Editing a nanobody against a metal-binding protein from Enterobacteriaceae

Target sequence: MKTGPLNESELEWLDDILTKYNTDHAILDVAELDGLLTAVLSSPQEIEPEQWLVAVWGGADYVPRWASEKEMTRFMNLAFSTYGRYRRASERIPGAV

Starting nanobody, numbered sequentially: EVQLAESGGGLVEPGGSLRLSCAASGRTSSILIMGWGRQAPGKQRELVATIMPGGISNYVDSVKGRFTISRDNAKNTVYLQMNSLKPEDTAVYYCNALSEKNPYYVESSWGQGTQVTVSS

A model of the two together, with the target as the first chain:
């Protein structure tokens, strides 16, 4: 069960995936993913997961053709682990943007 | 705790069509992505198509243009329309749901599978 911050191996794998499916429209690395998720959680409007997942890739046309279910599942797991950690921190400061 | 029930498999001639259905039950509100995988004899299971709640879909290259995934959110049901079927499409097709178990963990669930056979 994934709890807590991503470890070095998980971050490296996530960077590798972002490189593997990279386009001129996609985020470049984990640092940009963190920035994106921070912005999503700071938004006064609720951003649905589909919206920020599409934004990772730069639009619906750039969502990866995943090579395997395992690859897709691991990416989703690591991205949602990061999102959930930030969401929990946001809930400790009610009304924060 | 998401349960998936596939139907619609069968025997069809090359060039024919089949429509698969997958009904989800249980904690369906936690579902993030639904999709289809397939496993041919002696091969590993491979992803075929995925669809998000808003209808954004993706396909592996081998089925693009021939297969269409669609979703009825009210029924928690996903469909795979398979056209221009080829012998290499012969496989057990499995429904897949990727769901949020908690804010930190995403869980993958698979159905029992439905056989698709493309043969003259």
């Amino acid at each position: 069960m994934k709890t807590g911050p991503l470890n070095e191996s998980e971050l490296e794998w996530l960077d590798d995936i972002l490189t593997k499916y990279n386009t001129d429209h996609a985020i470049l690395d984990v640092a940009e993913l963190d920035g994106l998720l921070t912005a999503v959680l700071s938004s006064p409007q609720e951003i649905e997961p589909e919206q920020w997942l599409v934004a990772v890739w730069g639009g619906a046309d750039y969502v990866p053709r995943w090579a395997s279910e395992k690859e897709m599942t691991r990416f989703m797991n690591l991205a949602f682990s990061t999102y959930g950690r930030y969401r929990r921190a946001s809930e400790r400061i009610p009304g924060a943007v | 705790e998401v349960q998936l029930a596939e139907s619609g498999g069968g025997l069809v001639e090359p060039g024919g069509s089949l429509r698969l259905s997958c009904a989800a039950s249980g904690r369906t509100s936690s579902i993030l992505i639904m999709g289809w995988g397939r496993q041919a004899p002696g091969k590993q299971r491979e992803l075929v198509a995925t669809i998000m709640p808003g209808g954004i879909s993706n396909y592996v290259d081998s089925v693009k243009g021939r297969f269409t995934i669609s979703r009825d959110n009210a029924k928690n049901t996903v469909y795979l329309q398979m056209n221009s079927l080829k012998p290499e499409d012969t496989a057990v097709y499995y429904c897949n749901a990727l769901s949020e178990k908690n804010p930190y963990y995403v869980e993958s669930s698979w159905g029992q599978g439905t056989q698709v056979t493309v043969s003259s």

All structures and effects here come from a prediction model and may not reflect real binding.

The starting nanobody is the first working design. Its CDR2 Met52 rests against target Glu50 and Leu53, and CDR3 Val106 against target Met76, Asn77 and Phe80. What follows from changing methionine 52 to arginine and valine 106 to serine?

Prediction: The variant is predicted to bind worse, and the model cannot place it reliably. Both edits put polar groups into largely greasy contacts, so either could be responsible.

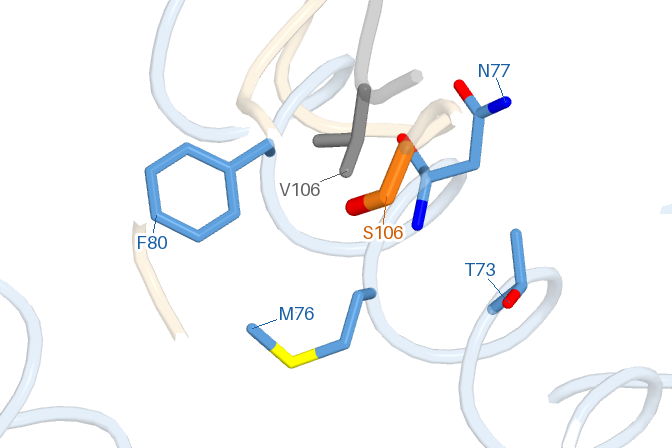
Valine 106 to serine, overlaid on the earlier pose near target Met76, Asn77 and Phe80, with the old side chain gray, the new orange and the target blue. Each close-up shows one of several predicted models, with close polar atoms joined by dashes; the discussion ignores those that don't recur across predictions.

CDR1 Leu32 touches target Phe80, while CDR3 Tyr104 lies along target Gly84, Arg85 and Arg88, hydrogen bonding to the last. What about leucine 32 to threonine with tyrosine 104 to histidine?

Prediction: Predicted binding is reduced, with no dependable pose. The shorter threonine may cover Phe80 poorly, though histidine could also contribute.

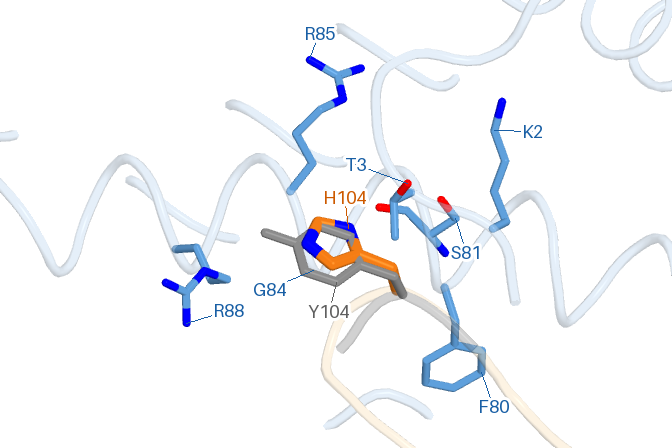
Tyrosine 104 to histidine, near target Gly84, Arg85 and Arg88.

In CDR2, Gly54 makes a backbone hydrogen bond to target Glu50, and Tyr59 grazes target Arg65. How do glycine 54 to phenylalanine and tyrosine 59 to phenylalanine fare?

Prediction: Binding is less likely, by the model, and the pose is uncertain. A bulky ring may fit badly beside Glu50.

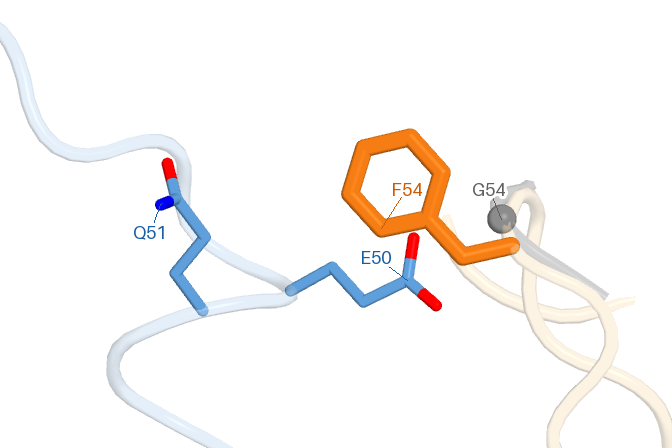
Glycine 54 to phenylalanine, near target Glu50 and Gln51.

CDR3 Leu98 sits against target Thr73 and Met76. What happens with leucine 98 to phenylalanine, plus tyrosine 59 to arginine near target Arg65?

Prediction: Predicted binding is essentially unchanged. Phe98 only brushes target Met76 and Asn77, Arg59 grazes target Trp66, and binder Val106 loses Asn77. The larger ring apparently adds no useful packing.

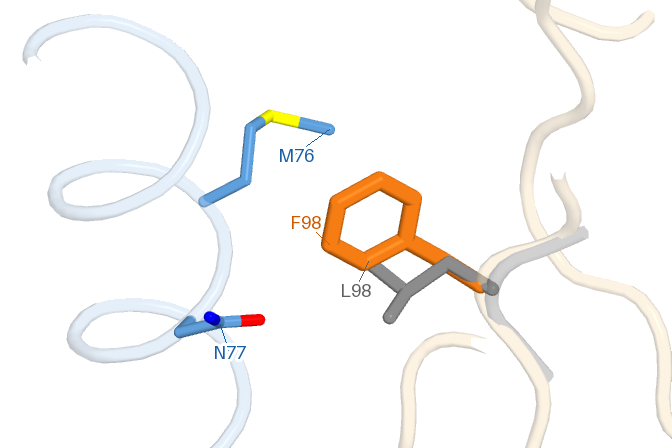
Leucine 98 to phenylalanine, near target Met76 and Asn77, with the old binder overlaid on the new pose.

Met52 contacts target Glu50 and Leu53, and Tyr104 bonds to target Arg88. What comes of methionine 52 to lysine with tyrosine 104 to glutamine?

Prediction: This variant is predicted to bind worse and has no reliable pose. As with arginine, a positive charge may be a poor substitute for methionine's packing, but neither is tested alone.

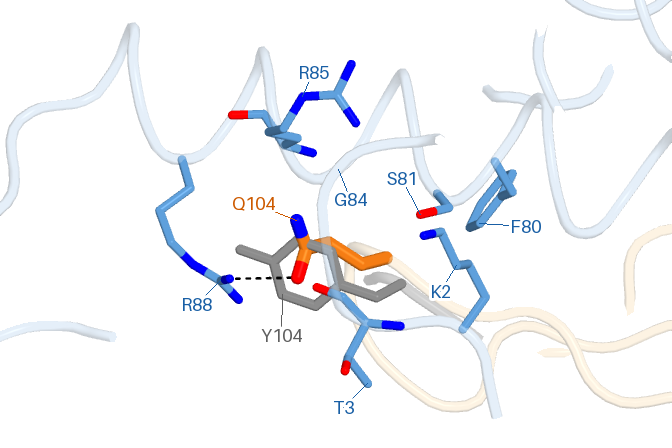
Tyrosine 104 to glutamine, near target Gly84, Arg85 and Arg88.

CDR3 Asn96 lightly touches target Glu69 and Met72. What if asparagine 96 to aspartate accompanies tyrosine 104 to aspartate, beside target Arg88?

Prediction: The model expects about the same binding. Asp104 forms a salt bridge with Arg88, but Asp96 sits near the like-charged Glu69, which loses its hydrogen bond from binder Ser108. Gain and cost may cancel.

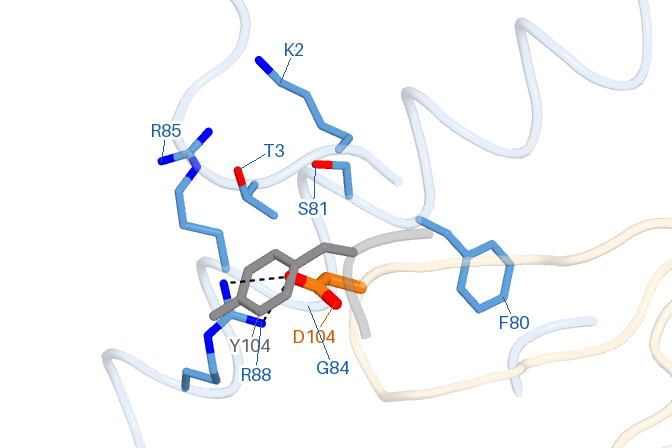
Tyrosine 104 to aspartate, near target Ser81, Gly84 and Arg88.

In CDR2, Pro53 skims target Glu50, while Asn58 hydrogen bonds to the target backbone at Val63 and Pro64 and leans on Arg65. What do proline 53 to leucine and asparagine 58 to serine do?

Prediction: Predicted binding holds steady. Leu53 gains a backbone hydrogen bond to Glu50, perhaps offsetting the bonds that the shorter Ser58 gives up.

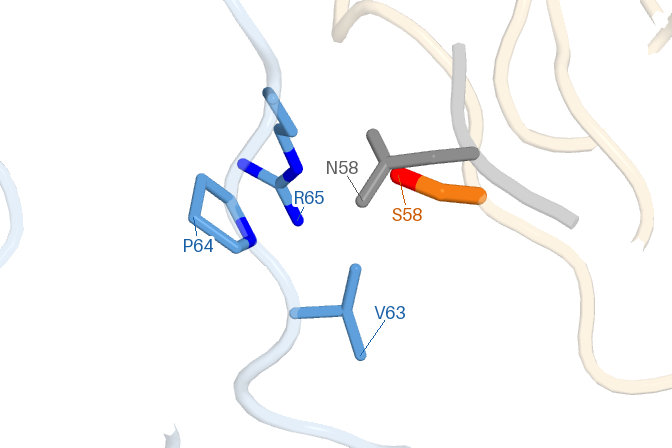
Asparagine 58 to serine, near target Val63, Pro64 and Arg65.

CDR3 Glu100 makes only slight contact with target Phe80. How does glutamate 100 to leucine fare with tyrosine 104 to aspartate, again at target Arg88?

Prediction: Predicted binding is improved, and both edits enter the working design. Leu100 settles against Phe80, Asp104 pairs with Arg88, and binder Leu98 gains target Met72. Grease against a ring and acid against a base could both help.

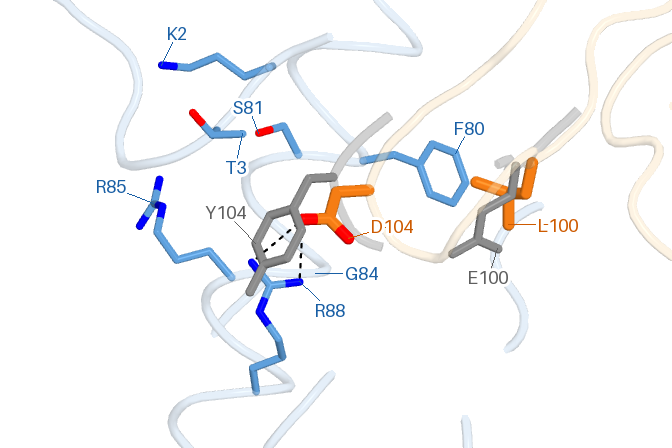
Tyrosine 104 to aspartate and glutamate 100 to leucine, near target Phe80 and Arg88.

Leu32 now touches target Met76 and Phe80, and Asp104 pairs with target Arg88. What about leucine 32 to methionine and aspartate 104 to proline?

Prediction: The variant is predicted to bind far worse. Met32 trades Met76 for target Leu53, and Pro104 meets target Phe80, Ser81 and Gly84 without a salt bridge. Proline may also distort CDR3, whose Leu98 and Tyr105 each lose a contact.

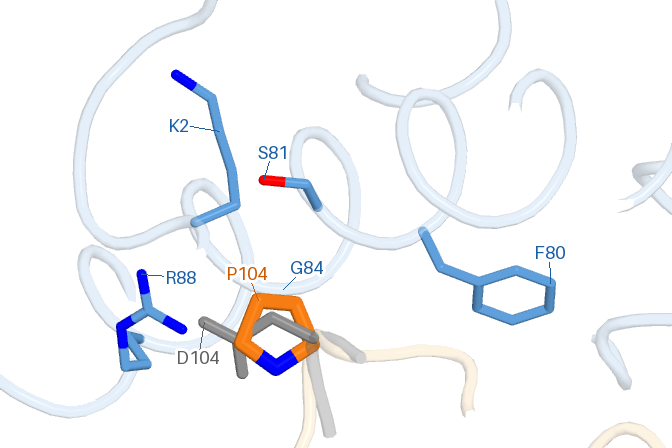
Aspartate 104 to proline, near target Phe80, Gly84 and Arg88.

In CDR3, Tyr105 lies against target Met1 and Asn77, and Ser108 hydrogen bonds to target Glu69. What follows from tyrosine 105 to lysine, serine 108 to asparagine and, beside target Phe80, leucine 32 to aspartate?

Prediction: Binding is much less likely, by the model, which finds no convincing pose. Charge against the greasy Phe80 is one plausible cause among the three edits.

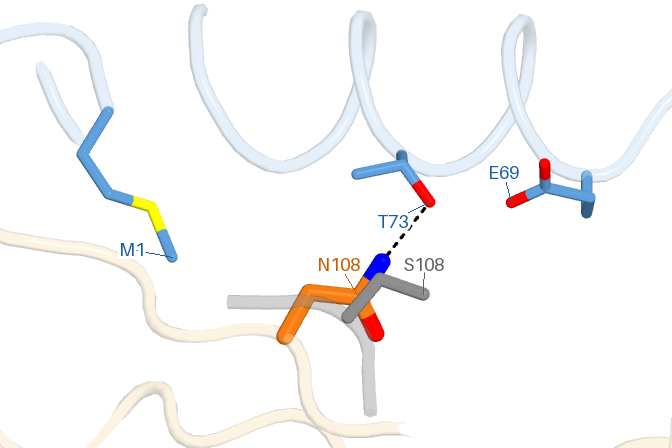
Serine 108 to asparagine, near target Glu69 and Thr73.

CDR1 Ile33 touches target Met76, Asn58 bonds to the backbone of target Pro64, and Asn96 grazes target Glu69 and Met72. What comes of isoleucine 33 to phenylalanine, asparagine 58 to leucine and asparagine 96 to alanine?

Prediction: Predicted binding is sharply reduced, and the pose is unresolved. Leucine's side chain cannot hydrogen bond, and phenylalanine may crowd Met76.

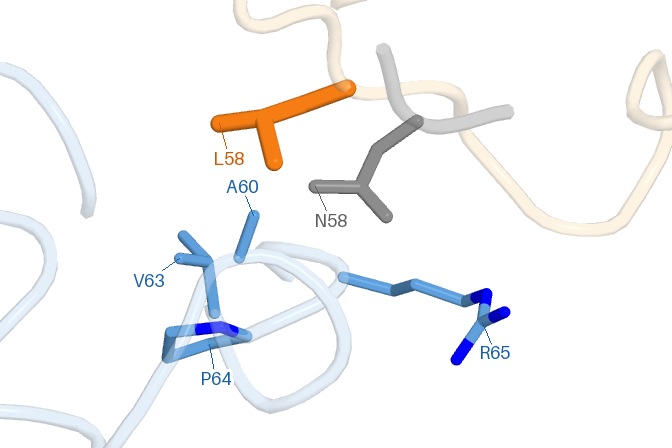
Asparagine 58 to leucine, near target Val63, Pro64 and Arg65.

With Asn96 near target Glu69 and Asp104 paired with target Arg88, what happens with asparagine 96 to lysine and aspartate 104 to tyrosine?

Prediction: The variant is predicted to bind worse. Lys96 gains a salt bridge to Glu69 and a hydrogen bond to target Thr73, while Tyr104 rests on target Gly84 and Arg88. Losing the Arg88 salt bridge and binder Ser108's bond to Glu69 may outweigh those gains.

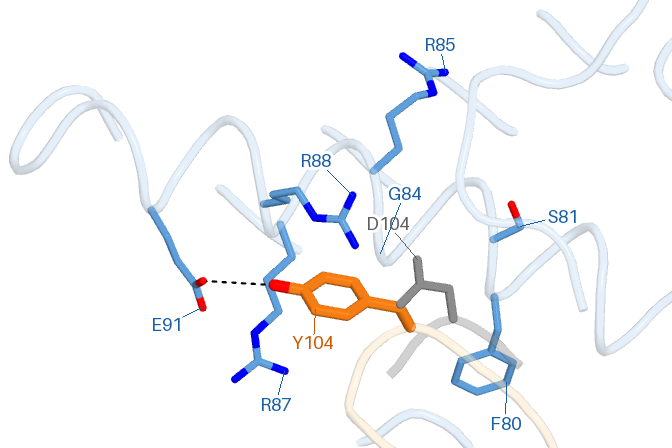
Aspartate 104 to tyrosine, near target Gly84 and Arg88.

Tyr59 skims target Arg65, Asp104 pairs with target Arg88, and Tyr105 touches target Met1 and Asn77. How do tyrosine 59 to phenylalanine, aspartate 104 to lysine and tyrosine 105 to methionine fare?

Prediction: Predicted binding is reduced. Phe59 still skims Arg65, but Met105 keeps only Met1, and Lys104 touches target Gly84 with no salt bridge. The CDR3 losses seem the likelier cause.

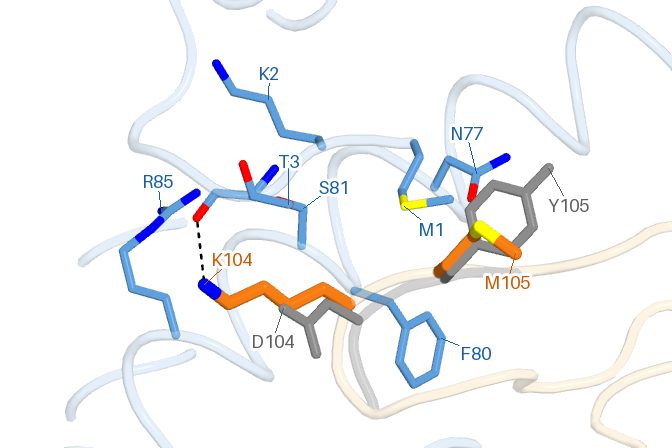
Aspartate 104 to lysine and tyrosine 105 to methionine, near target Met1, Asn77 and Ser81.

Neither Ser99 nor Asn102 in CDR3 has a lasting target contact. What do serine 99 to alanine and asparagine 102 to threonine do?

Prediction: The variant is predicted to bind better and becomes the working design. Thr102 brushes target Met1, and Ala99 makes no steady contact. Elsewhere, binder Met52 gains target Val54 and binder Ile56 gains target Val63. The edited residues' own contacts do not explain the improvement.

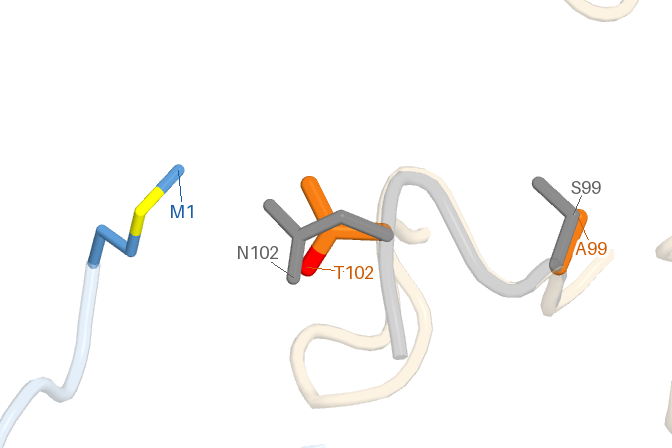
Asparagine 102 to threonine and serine 99 to alanine, with target Met1.

Gly54 bonds through its backbone to target Glu50, and Asp104 pairs with target Arg88. What about glycine 54 to leucine with aspartate 104 to lysine?

Prediction: The model makes binding far less likely. Leu54 keeps the bond and presses on Glu50, but binder Met52 loses target Val54. Lys104 sits close to Arg88, probably turning attraction into repulsion.

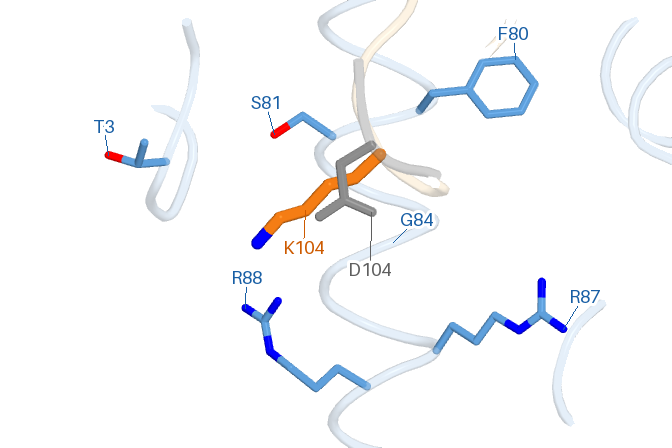
Aspartate 104 to lysine, near target Ser81, Gly84 and Arg88.

Leu100 rests on target Phe80, and Ser108 bonds to target Glu69. What follows from leucine 100 to lysine and serine 108 to glycine?

Prediction: Predicted binding is greatly reduced. Lys100 still reaches Phe80 but brings charge to a greasy spot, and Gly108 loses the bond, merely grazing target Thr73. Either may loosen the fit, as binder Ile33, Ile56 and Asn58 also lose contacts.

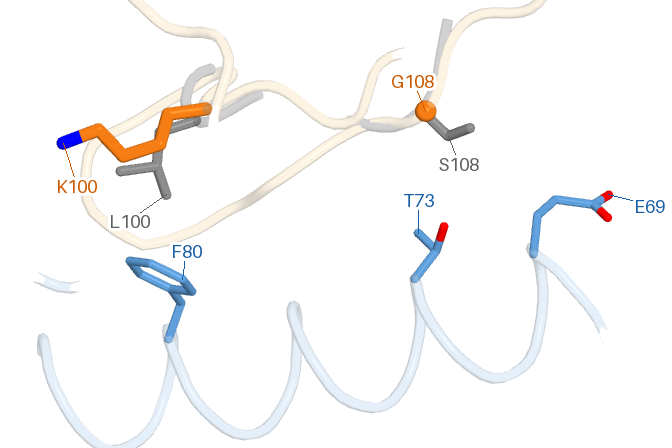
Serine 108 to glycine and leucine 100 to lysine, near target Glu69, Thr73 and Phe80.

Ile33 contacts target Met72 and Met76, Pro53 skims target Glu50, and Gly54 bonds to it. What comes of isoleucine 33 to valine, proline 53 to arginine and glycine 54 to serine?

Prediction: Binding is more likely, by the model, and all three edits join the working design. Val33 touches the methionines only lightly. Arg53 and Ser54 both make backbone hydrogen bonds to Glu50, and the serine side chain adds another. This extra bonding plausibly helps, though no edit is isolated.

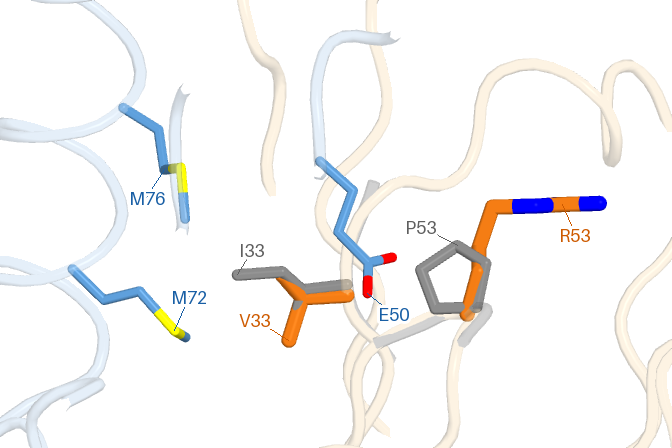
Isoleucine 33 to valine and proline 53 to arginine, near target Glu50, Met72 and Met76.

Asn58 bonds to the target backbone at Val63 and Pro64, and Leu98 lies against target Met72 and Thr73. How do asparagine 58 to tyrosine and leucine 98 to tyrosine fare?

Prediction: The variant is predicted to bind much worse. Tyr98 adds target Met76, but Tyr58 only touches Val63, without hydrogen bonds, and binder Arg53 loses its bond to target Glu50. The added bulk may displace CDR2.

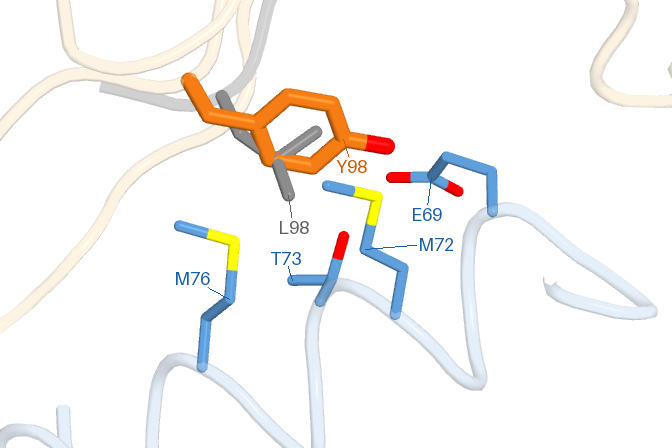
Leucine 98 to tyrosine, near target Met72, Thr73 and Met76.

The best design overall carries Val33, Arg53, Ser54, Ala99, Leu100, Thr102 and Asp104. It is predicted to bind far better than the start, and the model is confident of its interface.

Final sequence: EVQLAESGGGLVEPGGSLRLSCAASGRTSSILVMGWGRQAPGKQRELVATIMRSGISNYVDSVKGRFTISRDNAKNTVYLQMNSLKPEDTAVYYCNALALKTPDYVESSWGQGTQVTVSS

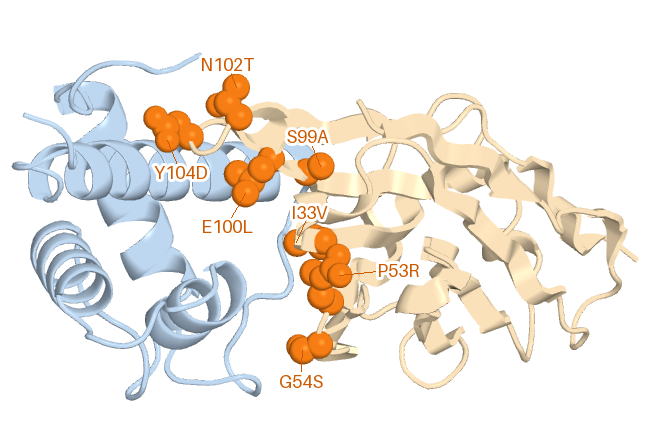
The final complex, with the target pale blue, the binder pale orange and the changed side chains as orange spheres.

The predictions favor hydrophobic side chains of moderate size against the target's helices: binder Leu32, Leu100 and Val106 around target Phe80, Leu98 on target Met72, and Met52 by target Val54. Around these they favor matched polar partners: binder Asp104 for target Arg88, framework Asp61 for target Arg65, Ser108 for target Glu69, Asn58 for the target's loop backbone, and the Arg53 backbone and small Ser54 for target Glu50.

Since edits always come in groups, the cautions are inferences. The predictions disfavor charge at binder positions 32, 52 and 100, bulky hydrophobic residues at 54 and 58, lysine or proline at 104, and giving up the serine at 108.